Scientist: The target is the DNA repair protein RecO from Synechococcales: MAKVRLIDVSLSLKASAIGERDRLLTVITPEEGITRLVVPGARRPGSSLAGAAPLRELRLLVASGRGSLGRVTQLEVRQTFAGLGQGLESLTAAQLLAELTLLLVQQGDPAPTSVELLRLHWQRLDQSAPGAQVLRETVAVAVQGTMHLLASGGLALPTDWCCGDHSPLAPPLGNWDWCCSFFPSEGFHRGRQPGAAMVLNGSELALLQRLQRQALPRRRADGDLMGPLPVWQRLLRLLRLWIGQHLQRQPRCLGFLEQLAANAANPQQASTRRSC

The starting design is a 94-residue minibinder: MDKEELIKAFQELVKEMFKDIEELKKFIEELTSDEDSREDVEEFRDLVKLLLELRIDRFKEKVKDDPELIKEADKFLDKLKEIVDEYVEKFLKK

Structure prediction before any mutation:
Amino acid sequence: MAKVRLIDVSLSLKASAIGERDRLLTVITPEEGITRLVVPGARRPGSSLAGAAPLRELRLLVASGRGSLGRVTQLEVRQTFAGLGQGLESLTAAQLLAELTLLLVQQGDPAPTSVELLRLHWQRLDQSAPGAQVLRETVAVAVQGTMHLLASGGLALPTDWCCGDHSPLAPPLGNWDWCCSFFPSEGFHRGRQPGAAMVLNGSELALLQRLQRQALPRRRADGDLMGPLPVWQRLLRLLRLWIGQHLQRQPRCLGFLEQLAANAANPQQASTRRSC
Amino acid sequence: MDKEELIKAFQELVKEMFKDIEELKKFIEELTSDEDSREDVEEFRDLVKLLLELRIDRFKEKVKDDPELIKEADKFLDKLKEIVDEYVEKFLKK
Repeated sequence: MAKVRLIDVSLSLKASAIGERDRLLTVITPEEGITRLVVPGARRPGSSLAGAAPLRELRLLVASGRGSLGRVTQLEVRQTFAGLGQGLESLTAAQLLAELTLLLVQQGDPAPTSVELLRLHWQRLDQSAPGAQVLRETVAVAVQGTMHLLASGGLALPTDWCCGDHSPLAPPLGNWDWCCSFFPSEGFHRGRQPGAAMVLNGSELALLQRLQRQALPRRRADGDLMGPLPVWQRLLRLLRLWIGQHLQRQPRCLGFLEQLAANAANPQQASTRRSC
Repeated sequence: MDKEELIKAFQELVKEMFKDIEELKKFIEELTSDEDSREDVEEFRDLVKLLLELRIDRFKEKVKDDPELIKEADKFLDKLKEIVDEYVEKFLKK
């Protein structure tokens, strides 16, 4: 047998068919970042490699293949994230984080923090309680997961400092007149500024600042998230603007999630959404 | 597991999967009002197909001791994927 290596931890981001019976699996690993692997016979009925599917945690044995791609010889599914199948919203959010990871992480570059963050937020989506609150929780996890992956990729939102004078942004509690202005190219400017893409109140900026930390968002005593869905939708839009300014492409599932959230909030107005 | 319980679980799975397809239809009609809508429709189709696969995988774990139900679940998944592909193909030709 040629050289065989163990990938003890990997997260599958994409799987596509190649040839008649095989899959091309794209994973992220801590030691090598983005890695593409051939999974021979994965599409055959009863294949021991059929577990090579997207949005899973996998343990892999990989042999040298023809050309530059390794070949999966053994596969163990460590987590299926089956709870992502509870609804389209959770799955869309998980796929958004996968697409973003593909945009931020290079092939061959170690990415242990990105793997840890992606696994964490996929687990949060996987474990979301079903019910009326699932959309708000899904959007909140998508927001925080996006912020964490951006930061790990060197594109952290600059929530702590004014982009104009470089002084700290510390929104005071109880000051209803406090605001800041968001500019996708530069960050957050103190006060209301002409030409801002968005204007945020102190509570919204404070929420962004808390979300930048790896601690989960605070919950009420009953376990419900702080903040109503419209706030989380605004933060998702803010992230879309930031991503559009700083990355070559947008994750498609970001737009899908925005529209799914808008449709659920106002089903009659979903058909009036316009680009103008 | 009780056979009556398995039948009810399968019926609920079927209802959920058809609801997913109705969400697909509604969503892609909304997407066509935007530029670049062909790629968006195809990507969303693939996302819904992944959701259907996940629902079937969860059902198969519940009935892992019943090969007949596993076979029926796989056949149903294949059928729904065909329906999804056919709908999207017709939609994109418009």

How does it sit?

Colleague: Its second helix lies across the target's L88, L91 and F256, with salt bridges to R252 and R56 on either side. Its first helix reaches the target's F256, Q259, L260 and N263. All structures and outcomes here are computed, with no experimental test.

Scientist: What about L47N/R55N? In helix 2, L47 touches the target's L88, L91, T92 and Q95, and R55 hydrogen-bonds to the backbone of its G85.

Colleague: The mutant scores far below the start, and no reliable placement emerges. Asparagine is probably too polar for the leucine patch, too short to reach that backbone, or both.

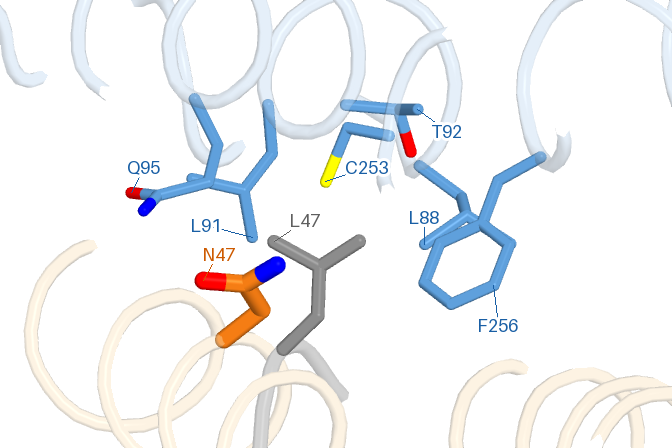
L47N near the target's L88, L91, T92 and Q95, with the old side chain gray, the new one orange and target residues blue. In every panel, a dashed line is a polar contact in that particular model; a bond that most other predictions lack is treated as absent in the text.

Scientist: And D40E/E43W? Both helix 2 residues touch the target's R252 and F256. D40 forms a salt bridge, while E43 sits near the like-charged target residue E99.

Colleague: Predicted binding hardly changes, so the start stays. E40 keeps the bridge, and W43 hydrogen-bonds to E99 and reaches the target's C253. But the binder's F27 loses its contacts, perhaps cancelling any gain.

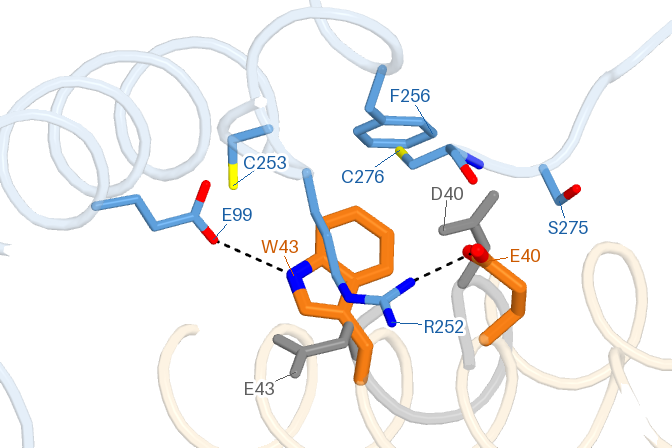
D40E/E43W with the target's E99, R252, C253 and F256.

Scientist: What does F27L/R58M do? F27, in helix 1, rests against the target's F256, Q259 and L260, and R58 against its A82.

Colleague: It is predicted to impair binding severely. M58 still meets A82, but L27 keeps only L260, and the binder's F44 loses the target's L88. Leucine may lack the reach needed here.

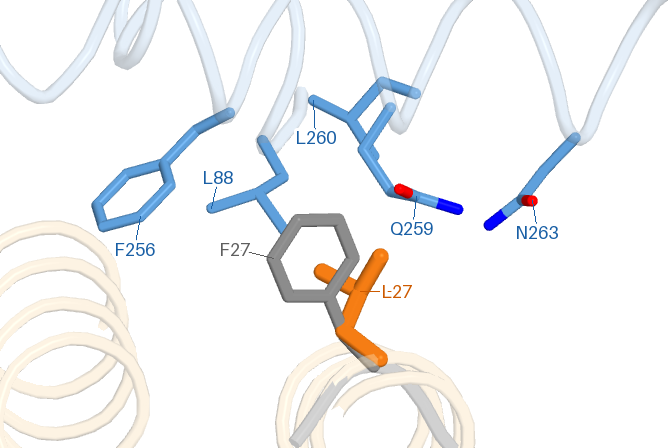
F27L beside the target's F256, Q259 and L260.

Scientist: How about D36Q/F44Y? D36 is a loop residue without lasting target contact, and F44 lies against the target's L88 and F256.

Colleague: This falls far below the start. Q36 stays free and Y44 keeps both partners, but the binder's F27 and L54 lose contacts. The added hydroxyl may disturb a hydrophobic fit, though D36Q could contribute.

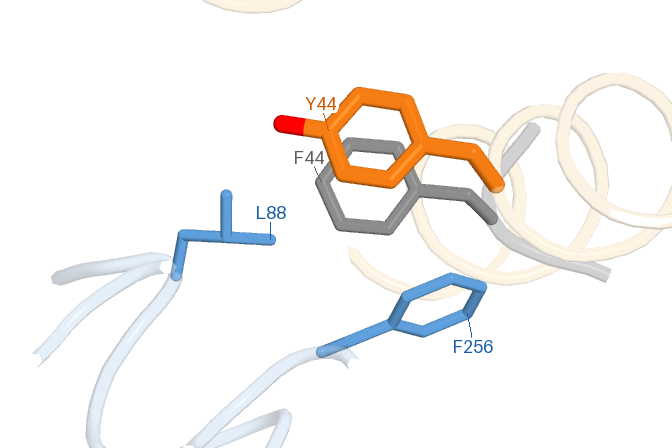
F44Y with the target's L88 and F256.

Scientist: And E39L/L54V? E39 forms a salt bridge with the target's R252, while L54, further along helix 2, touches its L84, G85 and L91.

Colleague: Predicted binding is greatly impaired. L39 still touches R252, but the bridge passes to the binder's E43. V54 reaches only G85, suggesting valine is too short.

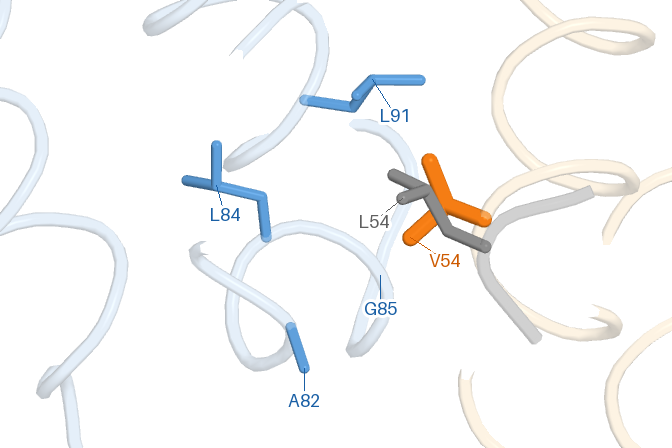
L54V near the target's L84, G85 and L91.

Scientist: What happens with L47E/L50G? L47 covers the patch around the target's L88, and L50 touches its P54 and L91.

Colleague: The mutant scores far below the start. The binder shifts, E47 ends up against the target's R252 and near its negative E99, and G50 has no lasting contact. Adding charge and removing a side chain probably dismantle the hydrophobic face.

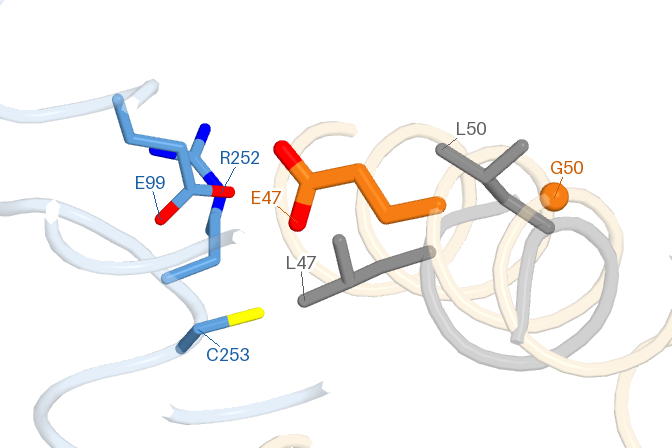
L47E/L50G with the target's E99, R252 and C253, the old binder overlaid on the new pose.

Scientist: What about E43A/E68D? E43 touches the target's R252 and F256 near its E99, while E68, in helix 3, has no regular partner.

Colleague: The pair is predicted to improve binding and becomes the best design so far. A43 keeps F256, and D68 stays off the target. Relief of repulsion from E99 is plausible, though neither mutation is isolated. Tryptophan also removed that charge, but its bulk may have offset the benefit.

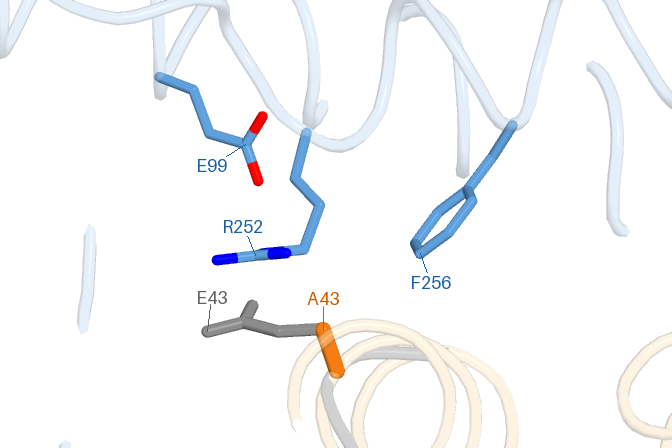
E43A with the target's E99, R252 and F256.

Scientist: On that background, what about E23M/L51F? E23, in helix 1, grazes the target's L88, and L51 lies over its G85, G87, L88 and L91.

Colleague: It scores below the best design so far. Both new residues keep the same partners, so the contacts don't explain the drop.

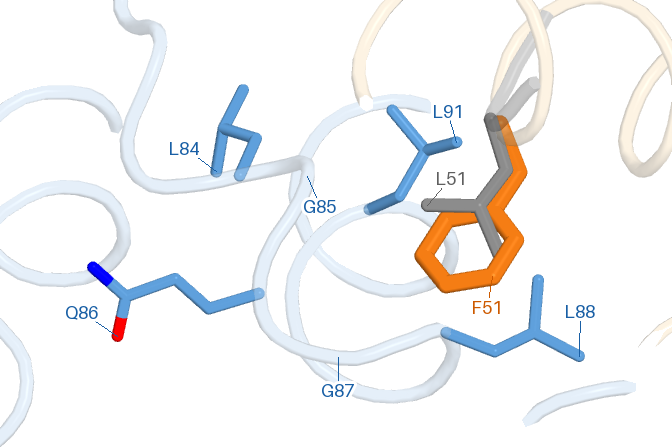
L51F beside the target's G85, G87, L88 and L91.

Scientist: And F27L/F44H? Both rings touch the target's F256, with F27 also meeting its Q259 and L260, and F44 its L88.

Colleague: A large loss of binding is predicted. L27 keeps only Q259, while H44 hydrogen-bonds to Q259 but loses L88. One polar bond seemingly cannot replace that hydrophobic packing.

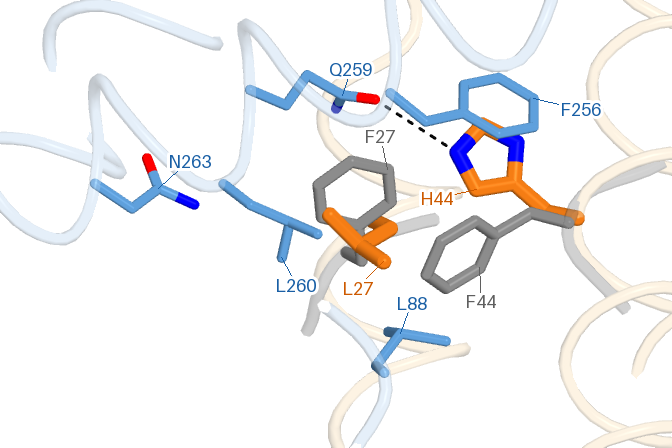
F27L/F44H with the target's L88, F256, Q259 and L260.

Scientist: How does D40P/R55H fare? D40 pairs with the target's R252 and touches its F256, and R55 bonds to the backbone of its G85.

Colleague: It lands far below the best design so far, with no dependable binding position. Proline may distort helix 2 as well as removing the charge, and histidine lacks arginine's reach. Either could be responsible.

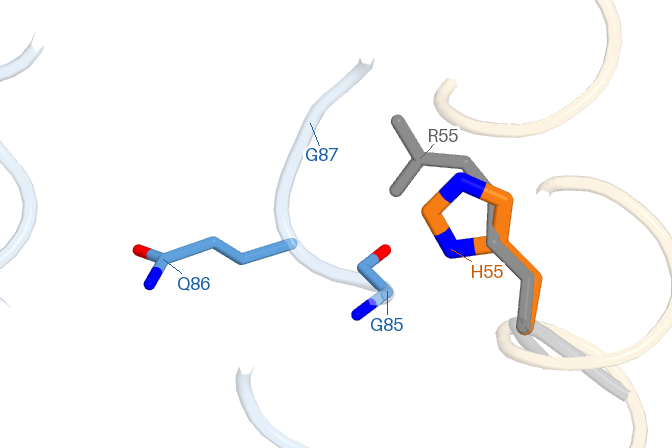
R55H near the target's G85, Q86 and G87, the mutant overlaid on the earlier design's pose.

Scientist: What about F27M/L54M? F27 meets the target's F256, Q259 and L260, and L54 now touches its G85 and L91.

Colleague: This scores above the best design so far and replaces it. M27 keeps the ring's partners, and M54 adds the target's L84. The binder's E23 and E30 also settle against the target's L88 and Q259, respectively. Long, flexible methionine may fit where shorter branched residues fell short, but the credit belongs to the pair.

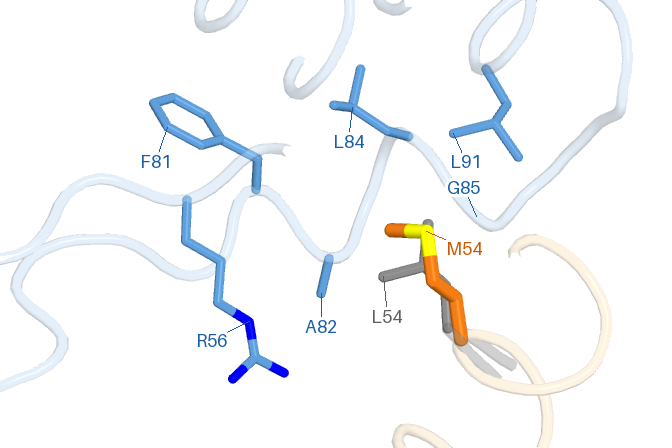
L54M with the target's L84, G85 and L91.

Scientist: From there, what does E39L/V48I do? E39 bridges to the target's R252, and V48, in helix 2, just brushes its L88.

Colleague: It is predicted to impair binding. I48 sits more firmly against L88, but L39 touches R252 without pairing charges. Both E39L mutants fare worse, hinting that the salt bridge matters.

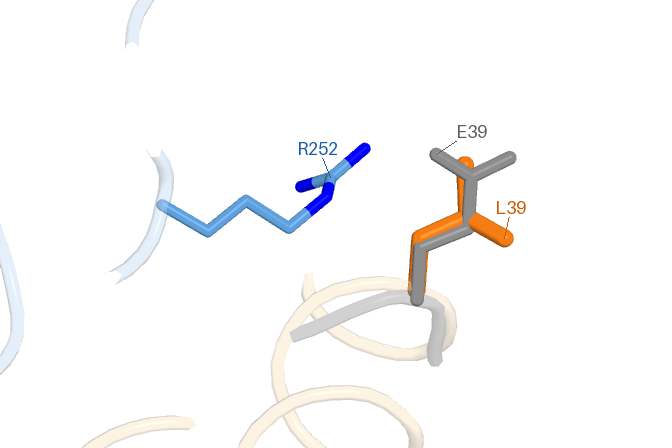
E39L beside the target's R252.

Scientist: And E23Q/L31R in helix 1? E23 touches the target's L88, and L31 its F256.

Colleague: The score is about level, so neither is kept. Both contacts persist, and R31 adds a hydrogen bond to the target's Q259. These positions seem tolerant of polar side chains.

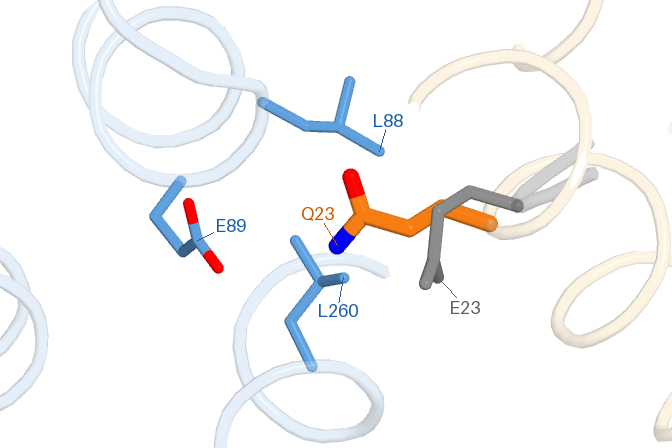
E23Q near the target's L88, E89 and L260.

Scientist: What about D40E/M54Y? D40 meets the target's R252 and F256, and M54 its L84, G85 and L91.

Colleague: Predicted binding stays much the same, and the design stands. Y54 adds the target's A82, while E40 loses the salt bridge and only skims its partners. Position 54 apparently has room for a ring, though gain and loss may cancel.

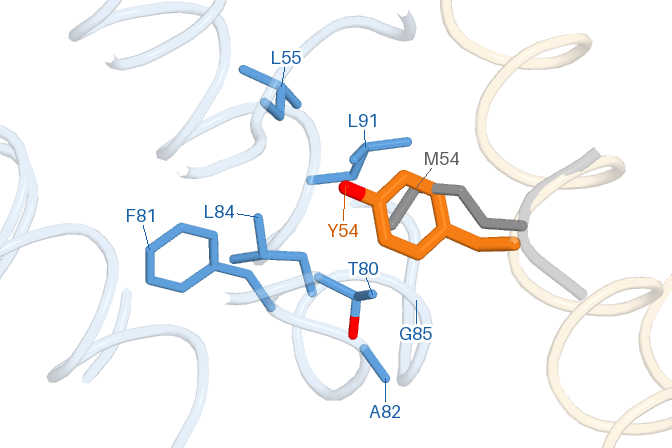
M54Y with the target's A82, L84, G85 and L91.

Scientist: And E30Q/D57E? E30 touches the target's Q259 and hydrogen-bonds to its N263, and D57 forms a salt bridge with its R56.

Colleague: It scores about even with the best design so far and is not adopted. Q30 keeps both interactions, while E57 loses its partner. Neither the charge at 30 nor that outer bridge looks essential.

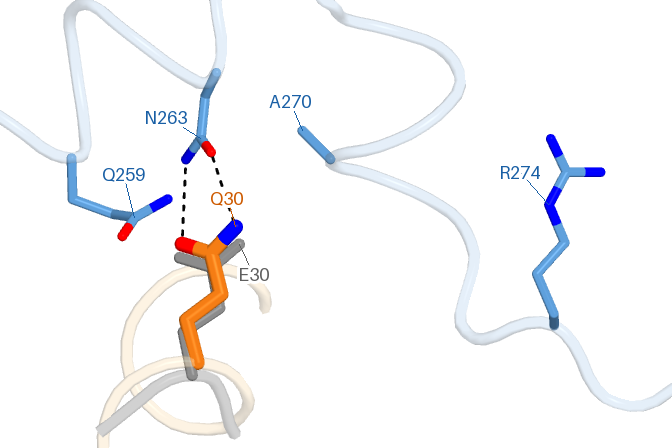
E30Q beside the target's Q259 and N263.

Scientist: Which design comes out best overall?

Colleague: F27M/E43A/L54M/E68D, which scores above the start and has a confidently predicted interface: MDKEELIKAFQELVKEMFKDIEELKKMIEELTSDEDSREDVEAFRDLVKLLLEMRIDRFKEKVKDDPDLIKEADKFLDKLKEIVDEYVEKFLKK

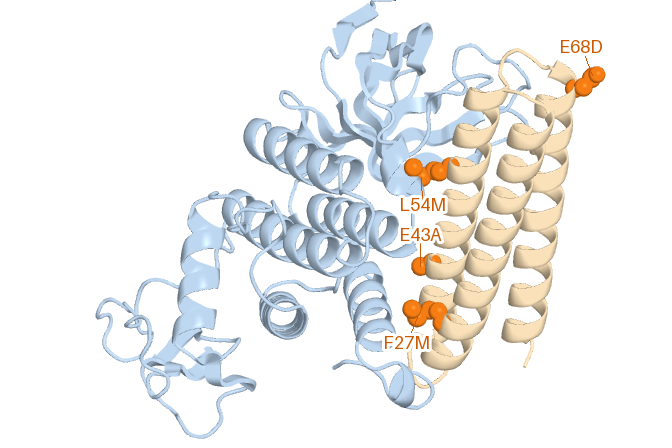
The final complex, with the target pale blue, the binder pale orange and side chains that differ from the start as orange spheres.

Scientist: What does this target want from a binder?

Colleague: The predictions favor a hydrophobic face over the target's L88, L91 and F256: phenylalanine at binder position 44, leucines at 47, 50 and 51, and methionines at 27 and 54. They favor a small, neutral residue at 43 near the target's E99, and acidic residues at 39 and 40 facing its R252. Arginine at 55 seems worth keeping, while 23, 30, 31 and 57 allow some variation.

Since the mutations come in pairs, individual effects are inferred. Still, the predictions argue against polar groups at 44 or 47, leucine at 27 or 39, shortened side chains at 50 or 54, and proline within helix 2.